Target, a putative transcriptional regulator from Owenweeksia hongkongensis (possibly one domain of it): MVRTGKIKALREQNEMTQEVLADFLNVSQPTYARMESGRQKLRVEQLFLLAHVFRVKPIELIDLSNVL

Starting antibody Fv: VH: EVQLQQSGAELVRAGSSVKMSCKASGYTYRIYEMNWVKQRPGQGLEWIGYIYNYYGKTKYNEKFKGKTTLTVDKSSSTAYMQLRSLTSEDSAVYFCARYIIENNIVLGFYWGQGTTLTVSS VL: DIQMTQTTSSLSASLGDRVTISCRASQDIEGDLNWYQQKPDGTVSLLIYYASNLYSGVPSRFSGSGSGTDYSLTISNLEQEDIATYFCQQEDPESVTFGGGTKLEIK

Predicted structure:
């Protein structure tokens, strides 16, 4: 499960707009907004690109609590 | 297709400064980081740092803090690296590089052709 | 910083040979390793990304393998154009480090 709240926090900490991250992911800004709110799923490769952009490990963006 | 065109070779005196450029074109993503790498003869590659072209955020390898300044001109898609207080240890080839990103997957670097810096005493 | 070590600094082989170049990380890098080729004219290009994936346009005689701390680049059926120096690279979120390079010469 993707930690969309963490993604939002990282975007704001890096002083990035949703339009900036939409550009990184090559999607529209409305599409990015739906992803960040949890109303649209991120693909795995999109998650890894966000991790690169934020300089965090991909695991920090994933909630593994359901696996246990 | 991505192209990185670096400025020409430089011959400069010790103690001076130099500024070299890297012009980017042909990229799919409007926002990207520009990385810089140093290669001395007979030595490996050293990562210097990066700068994001859009908002100017930088990260430097600690070894190069104080030696280098990275800047960008967004309007010309050109990144710059300035080296100061030059010594013979700064004689090297300097590459600019940016990540290849395909379908949101970060691959590896695409490299410019390099700029040769020779520092004379 | 993660240290990348290529213990073989130069290597000599014959045309048609199979050559393996090693790269070791100071800690587990989970396959976040790239290989680059630097031709004698100084041109650097990507060969392998994420340890084992062949970059588009790279001849299939190149392959990468490894996991954890130990990685290898293999060149099968060595050709004249493969005269180059080969570098491994890792990317930690905070830094980039390279191996010292392995210069390949053809006898």

The site is a largely helical surface. It includes the nonpolar Met16, Val20, Phe24, Leu49 and Val53, the polar Asn14 and His52, the acidic Asp23 and Glu45, and a loop carrying Arg55, Val56 and Lys57. Target residues have no prefix here, while H: and L: mark the antibody's heavy and light chains, each numbered sequentially rather than by an antibody scheme. Nobody has measured binding: every structure and effect below is a computer prediction.

The starting Fv is the current lead to begin with, and the model cannot place it reliably on the target.

The first candidate carries L:P93Y in CDR-L3, and predicted binding is essentially unchanged. Tyrosine offers a broad aromatic face and frees the backbone from proline's constraint, but the Fv still has no dependable position. The replacement is not kept.

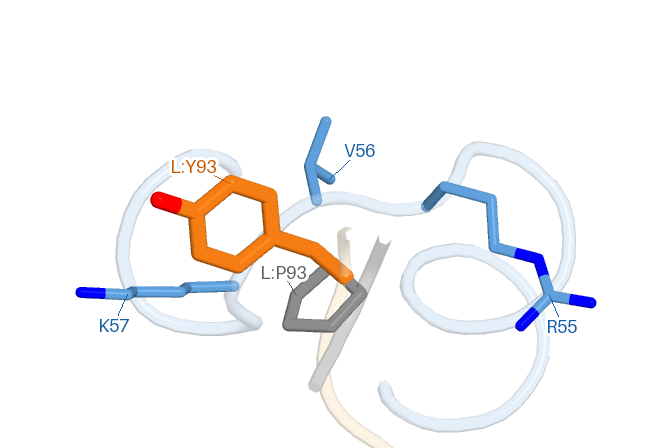
L:P93Y near Arg55, Val56 and Lys57, with the old side chain in gray, the new one in orange and target residues in blue. In every panel, a dashed line is a polar contact in that particular model; the discussion ignores those that don't recur across predictions.

With H:Y99F + L:E91D, predicted binding is reduced. The pair removes a hydroxyl from CDR-H3 and shortens an acid in CDR-L3. Neither version docks convincingly, so there are no contacts to explain the drop.

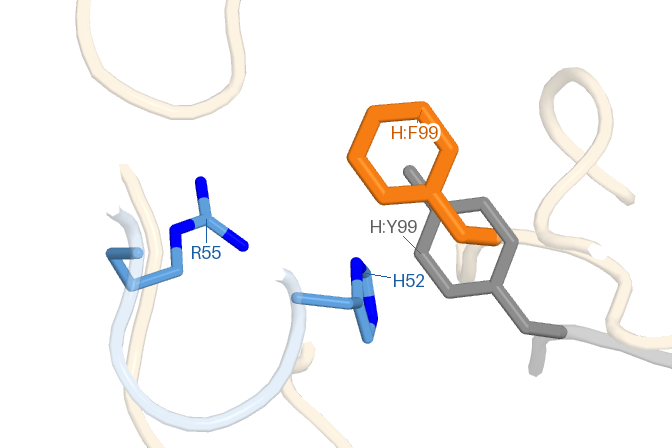
H:Y99F with the target's His52 and Arg55.

H:Y50E + H:Y54H + H:Y55I + H:V106N reduces predicted binding. Three CDR-H2 tyrosines go, and a nonpolar CDR-H3 residue turns polar. Losing that much packing surface could be costly, but the placement remains uncertain and no single replacement can be blamed.

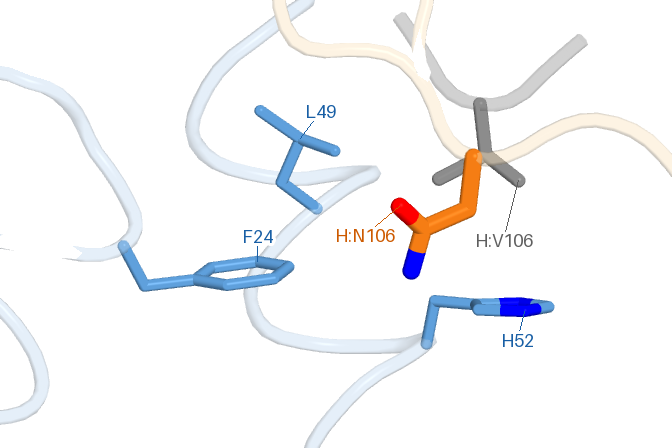
H:V106N beside Phe24, Leu49 and His52.

Next is H:Y55W + H:Y99F, which leaves predicted binding about where it was. Both positions stay aromatic, one larger and one less polar. No clear docking arrangement emerges, and the starting Fv remains the current lead.

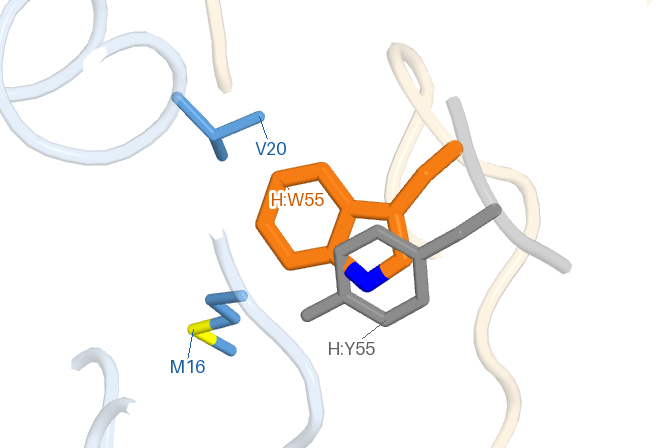
H:Y55W alongside Met16 and Val20.

For H:Y29F + H:Y52S + H:K57M + L:P93Q, predicted binding is reduced. This set removes a hydroxyl in CDR-H1, a ring and a positive charge in CDR-H2, and the CDR-L3 proline. Without a trustworthy complex, the cause stays open.

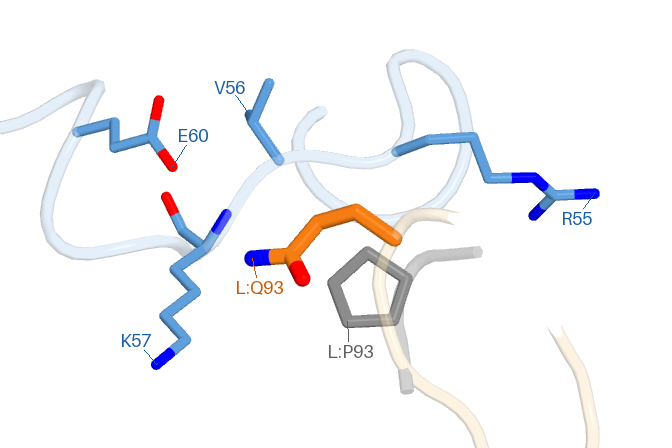
L:P93Q with Arg55, Val56, Lys57 and Glu60.

H:R30K + H:Y55N improves predicted binding, and the Fv now settles into a defined position. H:Lys30 in CDR-H1 makes a backbone hydrogen bond with Asp23, while H:Asn55 in CDR-H2 just grazes Asn14. Lysine preserves a positive charge near an acid, and a small amide may suit the polar edge of the site better than a bulky ring. Their contributions cannot be separated, and both carry forward in the current lead.

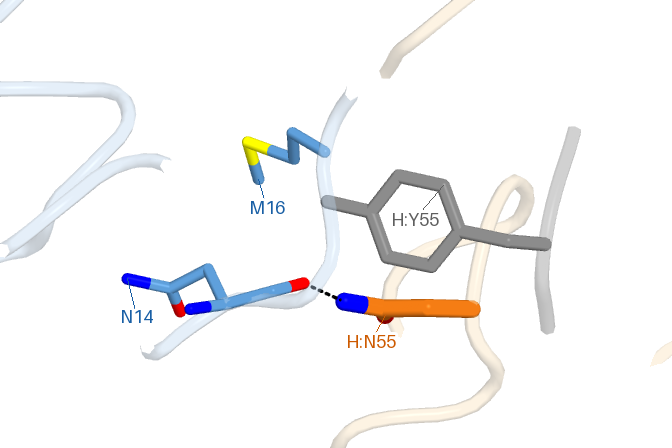
H:Y55N near Asn14 and Met16.

The candidate H:Y50L + H:Y52D + H:I101T + H:V106I has reduced predicted binding, and the defined position is lost. All four original residues touch the target. In CDR-H2, H:Tyr50 lies against Arg55 and H:Tyr52 hydrogen-bonds to the Val53 backbone. In CDR-H3, H:Ile101 meets Leu49 and H:Val106 meets His52. Putting aspartate and threonine beside nonpolar target residues is a plausible cost, though the test does not isolate it.

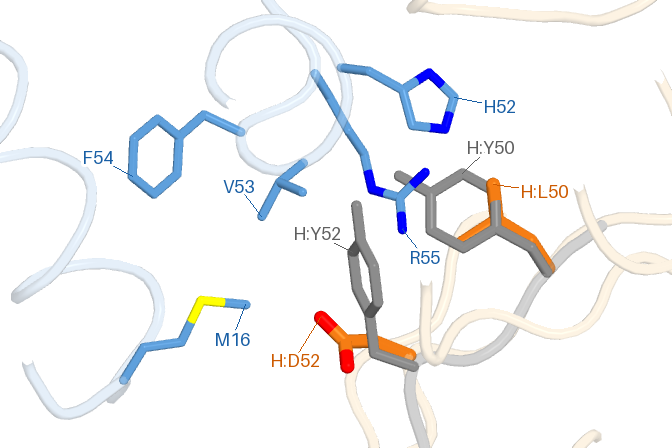
H:Y52D and H:Y50L with Met16, His52, Val53, Phe54 and Arg55.

H:E33R + H:Y50E leaves predicted binding roughly unchanged. Originally, H:Glu33 in CDR-H1 hydrogen-bonds to His52 and forms a salt bridge with Arg55. H:Arg33 instead rests on His52 and bonds to its backbone, but brings a positive charge close to Arg55. Meanwhile H:Glu50 takes over the salt bridge, and H:Tyr54 loses touch with Met16. Gains and losses seem to cancel, suggesting that Arg55 can accept an acidic partner from more than one position. The pair is not kept.

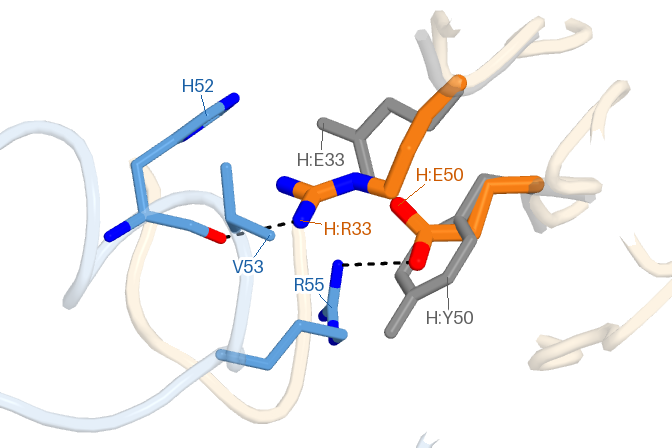
H:E33R and H:Y50E around His52, Val53 and Arg55.

With H:Y29S alone, predicted binding is improved. The CDR-H1 tyrosine leans on Phe24, whereas the serine hydrogen-bonds to Asp23. A short hydroxyl side chain is a good partner for a carboxylate, and here that appears to be worth more than the ring's contact. H:Ser29 joins the current lead.

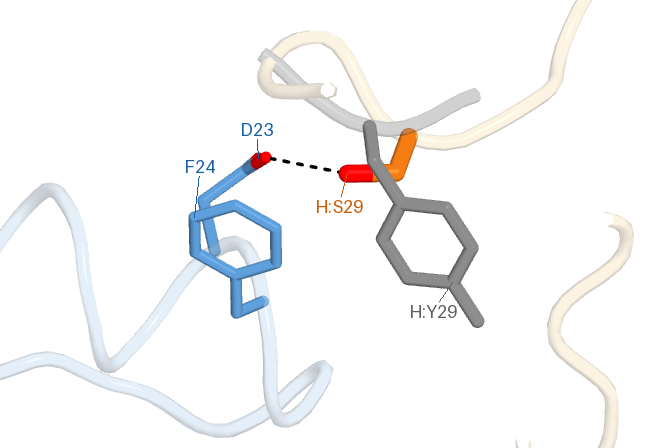
H:Y29S next to Asp23 and Phe24.

Predicted binding for H:K30R + H:Y52Q is about the same as for the current lead. H:Arg30 lies along Asp23 and Phe24 in place of the lysine's backbone bond. H:Gln52 only brushes Asn14, Val53 and Arg55, giving up the tyrosine's contacts with Met16 and Phe24 and its bond to the Val53 backbone.

Elsewhere, H:Ile31 loses its Val20 contact and its backbone bond to Asp23, and H:Tyr50 loses a hydrogen bond to Arg55. New contacts, H:Asn55 with Glu15 and H:Ile101 with Phe24, may help compensate. Neither replacement is carried forward.

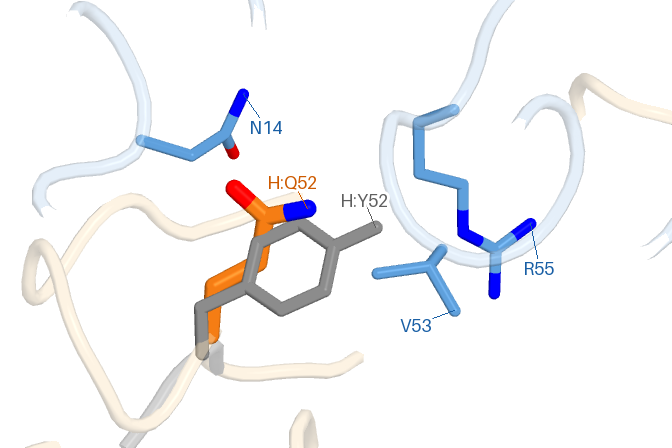
H:Y52Q with Asn14, Val53 and Arg55, the old binder laid onto the new pose.

H:I31M + H:Y54R sharply reduces predicted binding, and the model can no longer place the Fv with confidence. H:Ile31 in CDR-H1 had been sitting against Val20, Asp23 and Phe24, with a backbone bond to Asp23, and H:Tyr54 in CDR-H2 had covered Met16 and Val20. A flexible methionine and a charged arginine probably fit this greasy patch poorly, though either could account for most of the damage.

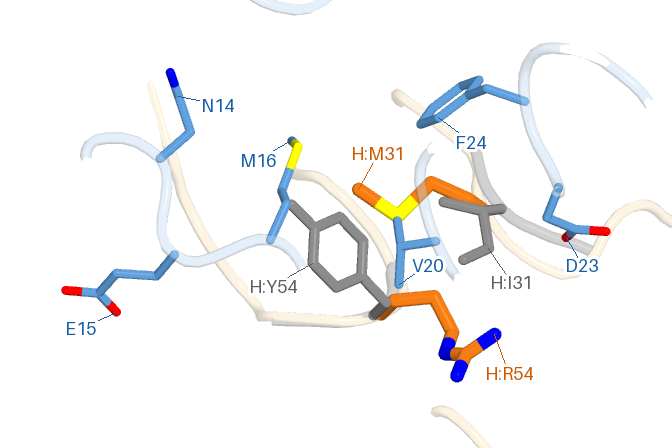
H:I31M and H:Y54R with Asn14, Glu15, Met16, Val20, Asp23 and Phe24.

L:E91D by itself reduces predicted binding. Neither the glutamate nor the shorter aspartate makes a lasting contact with the target in this background, so the contacts do not explain the result.

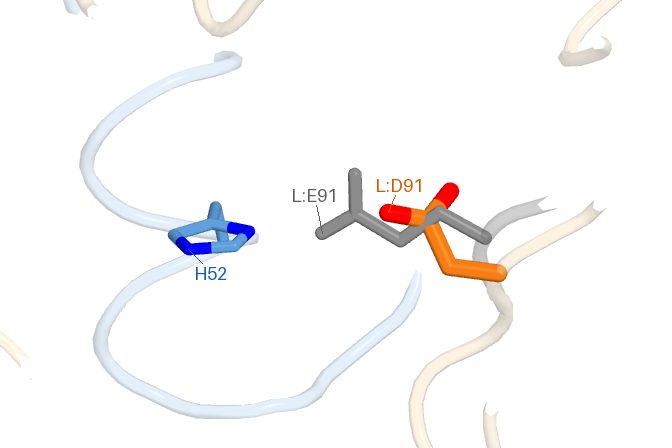
L:E91D with the target's His52.

Under H:I31V + H:N55D, predicted binding is reduced. Valine keeps the isoleucine's partners, Val20, Asp23 and Phe24, and the backbone bond. H:Asp55 loses the asparagine's faint contact with Asn14 and Glu15, while H:Ile105 gains contact with Glu45. An added negative charge near Glu15 could be unfavorable, as could a smaller side chain at H:31, but the two effects are confounded.

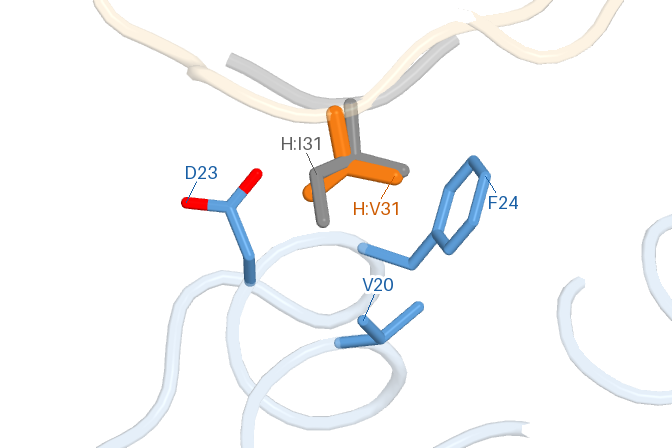
H:I31V against Val20, Asp23 and Phe24.

The CDR-H3 replacement H:I105T reduces predicted binding. Isoleucine and threonine both only skim Glu45, so the contacts offer no explanation. An effect on the loop's own shape is possible.

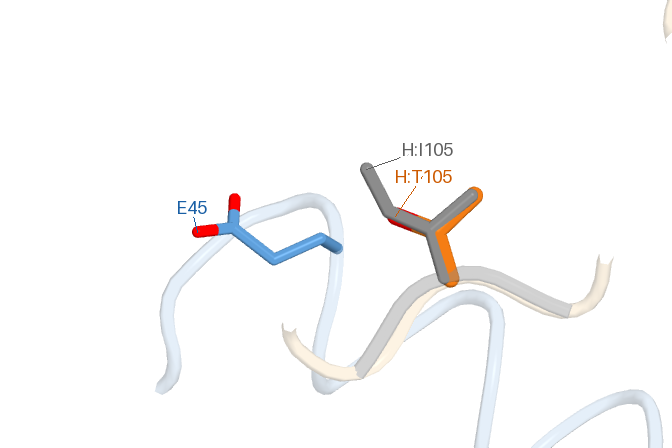
H:I105T near Glu45.

For H:K30Y + H:Y52N + H:Y54M + H:N103V, predicted binding is greatly reduced, and the docking becomes unreliable. The replaced residues supplied the H:Lys30 backbone bond to Asp23, a light touch from H:Asn103 on Glu45, and the two CDR-H2 rings covering Met16, Val20 and Phe24, including the bond from H:Tyr52 to the Val53 backbone. Removing both rings together is a likely contributor.

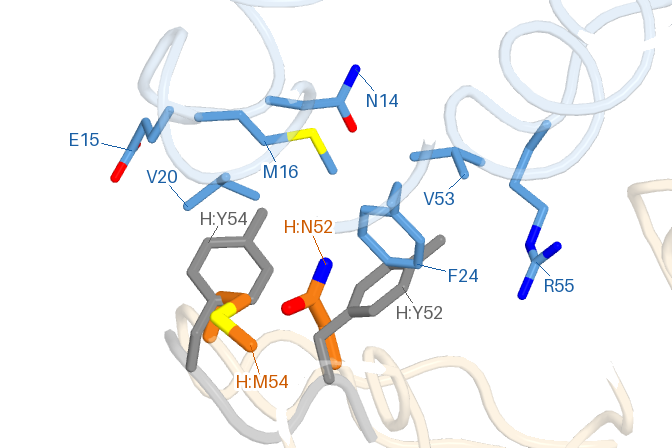
H:Y54M and H:Y52N with Asn14, Glu15, Met16, Val20, Phe24, Val53 and Arg55, the variant laid onto the earlier design's pose.

H:Y52F removes just a hydroxyl, and predicted binding is reduced. The ring still meets Phe24, but the bond to the Val53 backbone and the Met16 contact are gone. A new bond from H:Asn55 to the Asn14 backbone does not make up the difference. The hydroxyl probably helps hold the ring in place, although the glutamine candidate shows that tyrosine is dispensable when H:30 also changes and the interface rearranges.

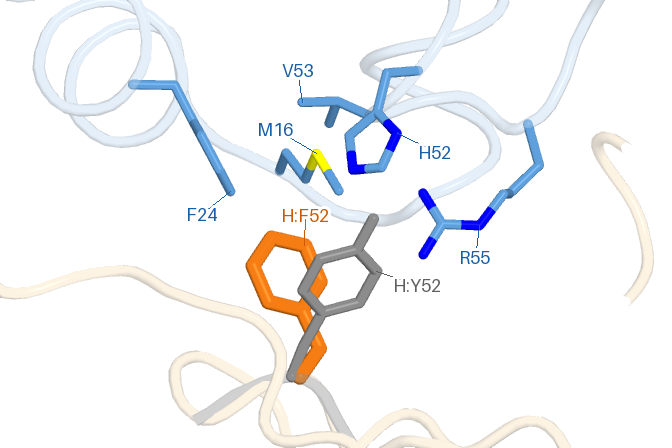
H:Y52F among Met16, Phe24, His52, Val53 and Arg55.

H:S29I + H:E33I + L:E91D + L:P93Y greatly improves predicted binding. H:Ile29 trades the serine's bond to Asp23 for contact with Phe24. H:Ile33 gives up the glutamate's bond to His52 and its salt bridge, and rests against Arg55 instead. L:Asp91 now supplies the salt bridge to Arg55, where the glutamate had no lasting contact. L:Tyr93 extends the proline's contact with Arg55 and Val56 to Lys57 and Pro58.

The surroundings adjust too. H:Ile31 leaves Asp23, backbone bond included, and adds Met16 and Val53. H:Tyr52 gains nonpolar contact with Val53, and H:Tyr50 loses its hydrogen bond to Arg55.

Tested singly in earlier backgrounds, L:E91D lowers predicted binding and L:P93Y makes no difference, so context seems to matter. One reading is that removing the acid at H:33 frees Arg55 to pair with the light chain. No single replacement can take the credit, and all four enter the current lead.

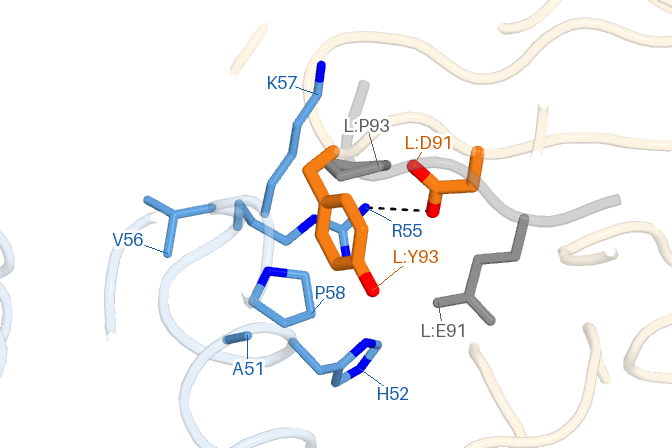
L:P93Y and L:E91D with Ala51, His52, Arg55, Val56, Lys57 and Pro58.

On this background, H:I31V alone sharply reduces predicted binding. Isoleucine reaches Met16, Val20, Phe24 and Val53, while valine, one carbon smaller, retains only Val20. The extra reach apparently fills the space among these nonpolar residues, which also fits the earlier drop when valine came with H:N55D. Isoleucine stays.

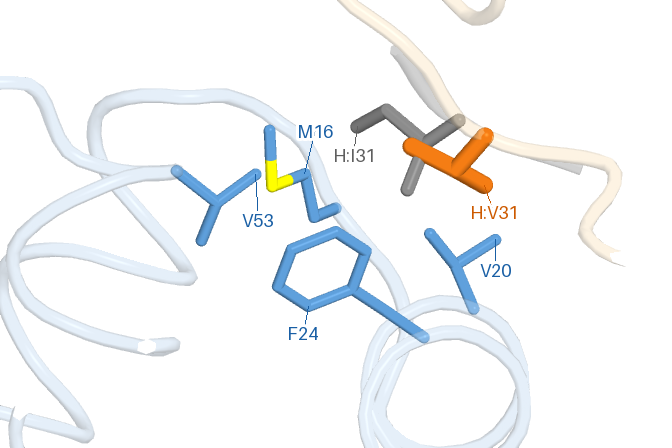
H:I31V among Met16, Val20, Phe24 and Val53.

The best design overall differs from the start by H:Y29I + H:R30K + H:E33I + H:Y55N + L:E91D + L:P93Y. Its predicted binding is greatly improved, and its interface is modelled with confidence.

Its sequence: VH: EVQLQQSGAELVRAGSSVKMSCKASGYTIKIYIMNWVKQRPGQGLEWIGYIYNYNGKTKYNEKFKGKTTLTVDKSSSTAYMQLRSLTSEDSAVYFCARYIIENNIVLGFYWGQGTTLTVSS VL: DIQMTQTTSSLSASLGDRVTISCRASQDIEGDLNWYQQKPDGTVSLLIYYASNLYSGVPSRFSGSGSGTDYSLTISNLEQEDIATYFCQQDDYESVTFGGGTKLEIK

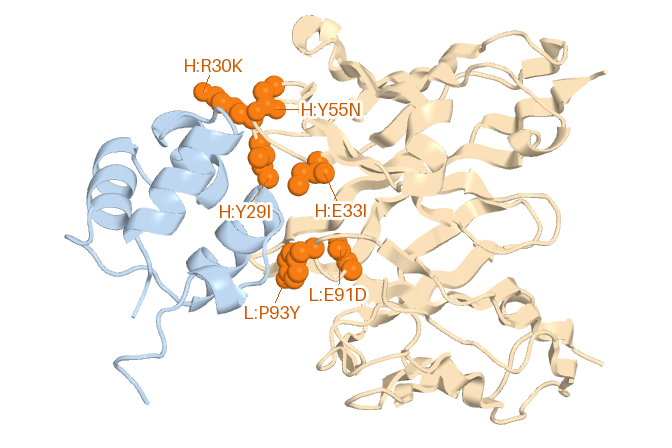
The whole final complex, with the target in pale blue, the binder in pale orange and side chains that differ from the start as orange spheres.

Taken together, the predictions favor close nonpolar coverage of Met16, Val20, Phe24 and Val53. Isoleucine at H:31 is the clearest preference, flanked by H:Ile29 on Phe24 and H:Tyr54 on Val20. At H:52, tyrosine provides both a ring and a hydrogen bond to the Val53 backbone.

Around Arg55, they favor an acidic partner with uncharged side chains alongside: L:Asp91 for the salt bridge, H:Ile33 and H:Tyr50 against the arginine, and L:Tyr93 stretching along the target to Pro58. That arrangement is supported as a set. CDR-H3 adds H:Tyr99 and H:Val106 on His52, H:Ile101 on Phe24 and Leu49, and H:Asn104 on Glu45 and Leu49. At the polar rim, H:Lys30 meets Asp23, while H:Asn55 and H:Lys57 meet Asn14.

The predictions argue against shrinking H:Ile31, swapping H:Tyr52 for phenylalanine, putting threonine at H:105, or using L:Asp91 without its accompanying replacements. More tentatively, since the evidence comes from combined changes, they disfavor stripping out several CDR-H2 rings at once or placing charged side chains against the nonpolar patch.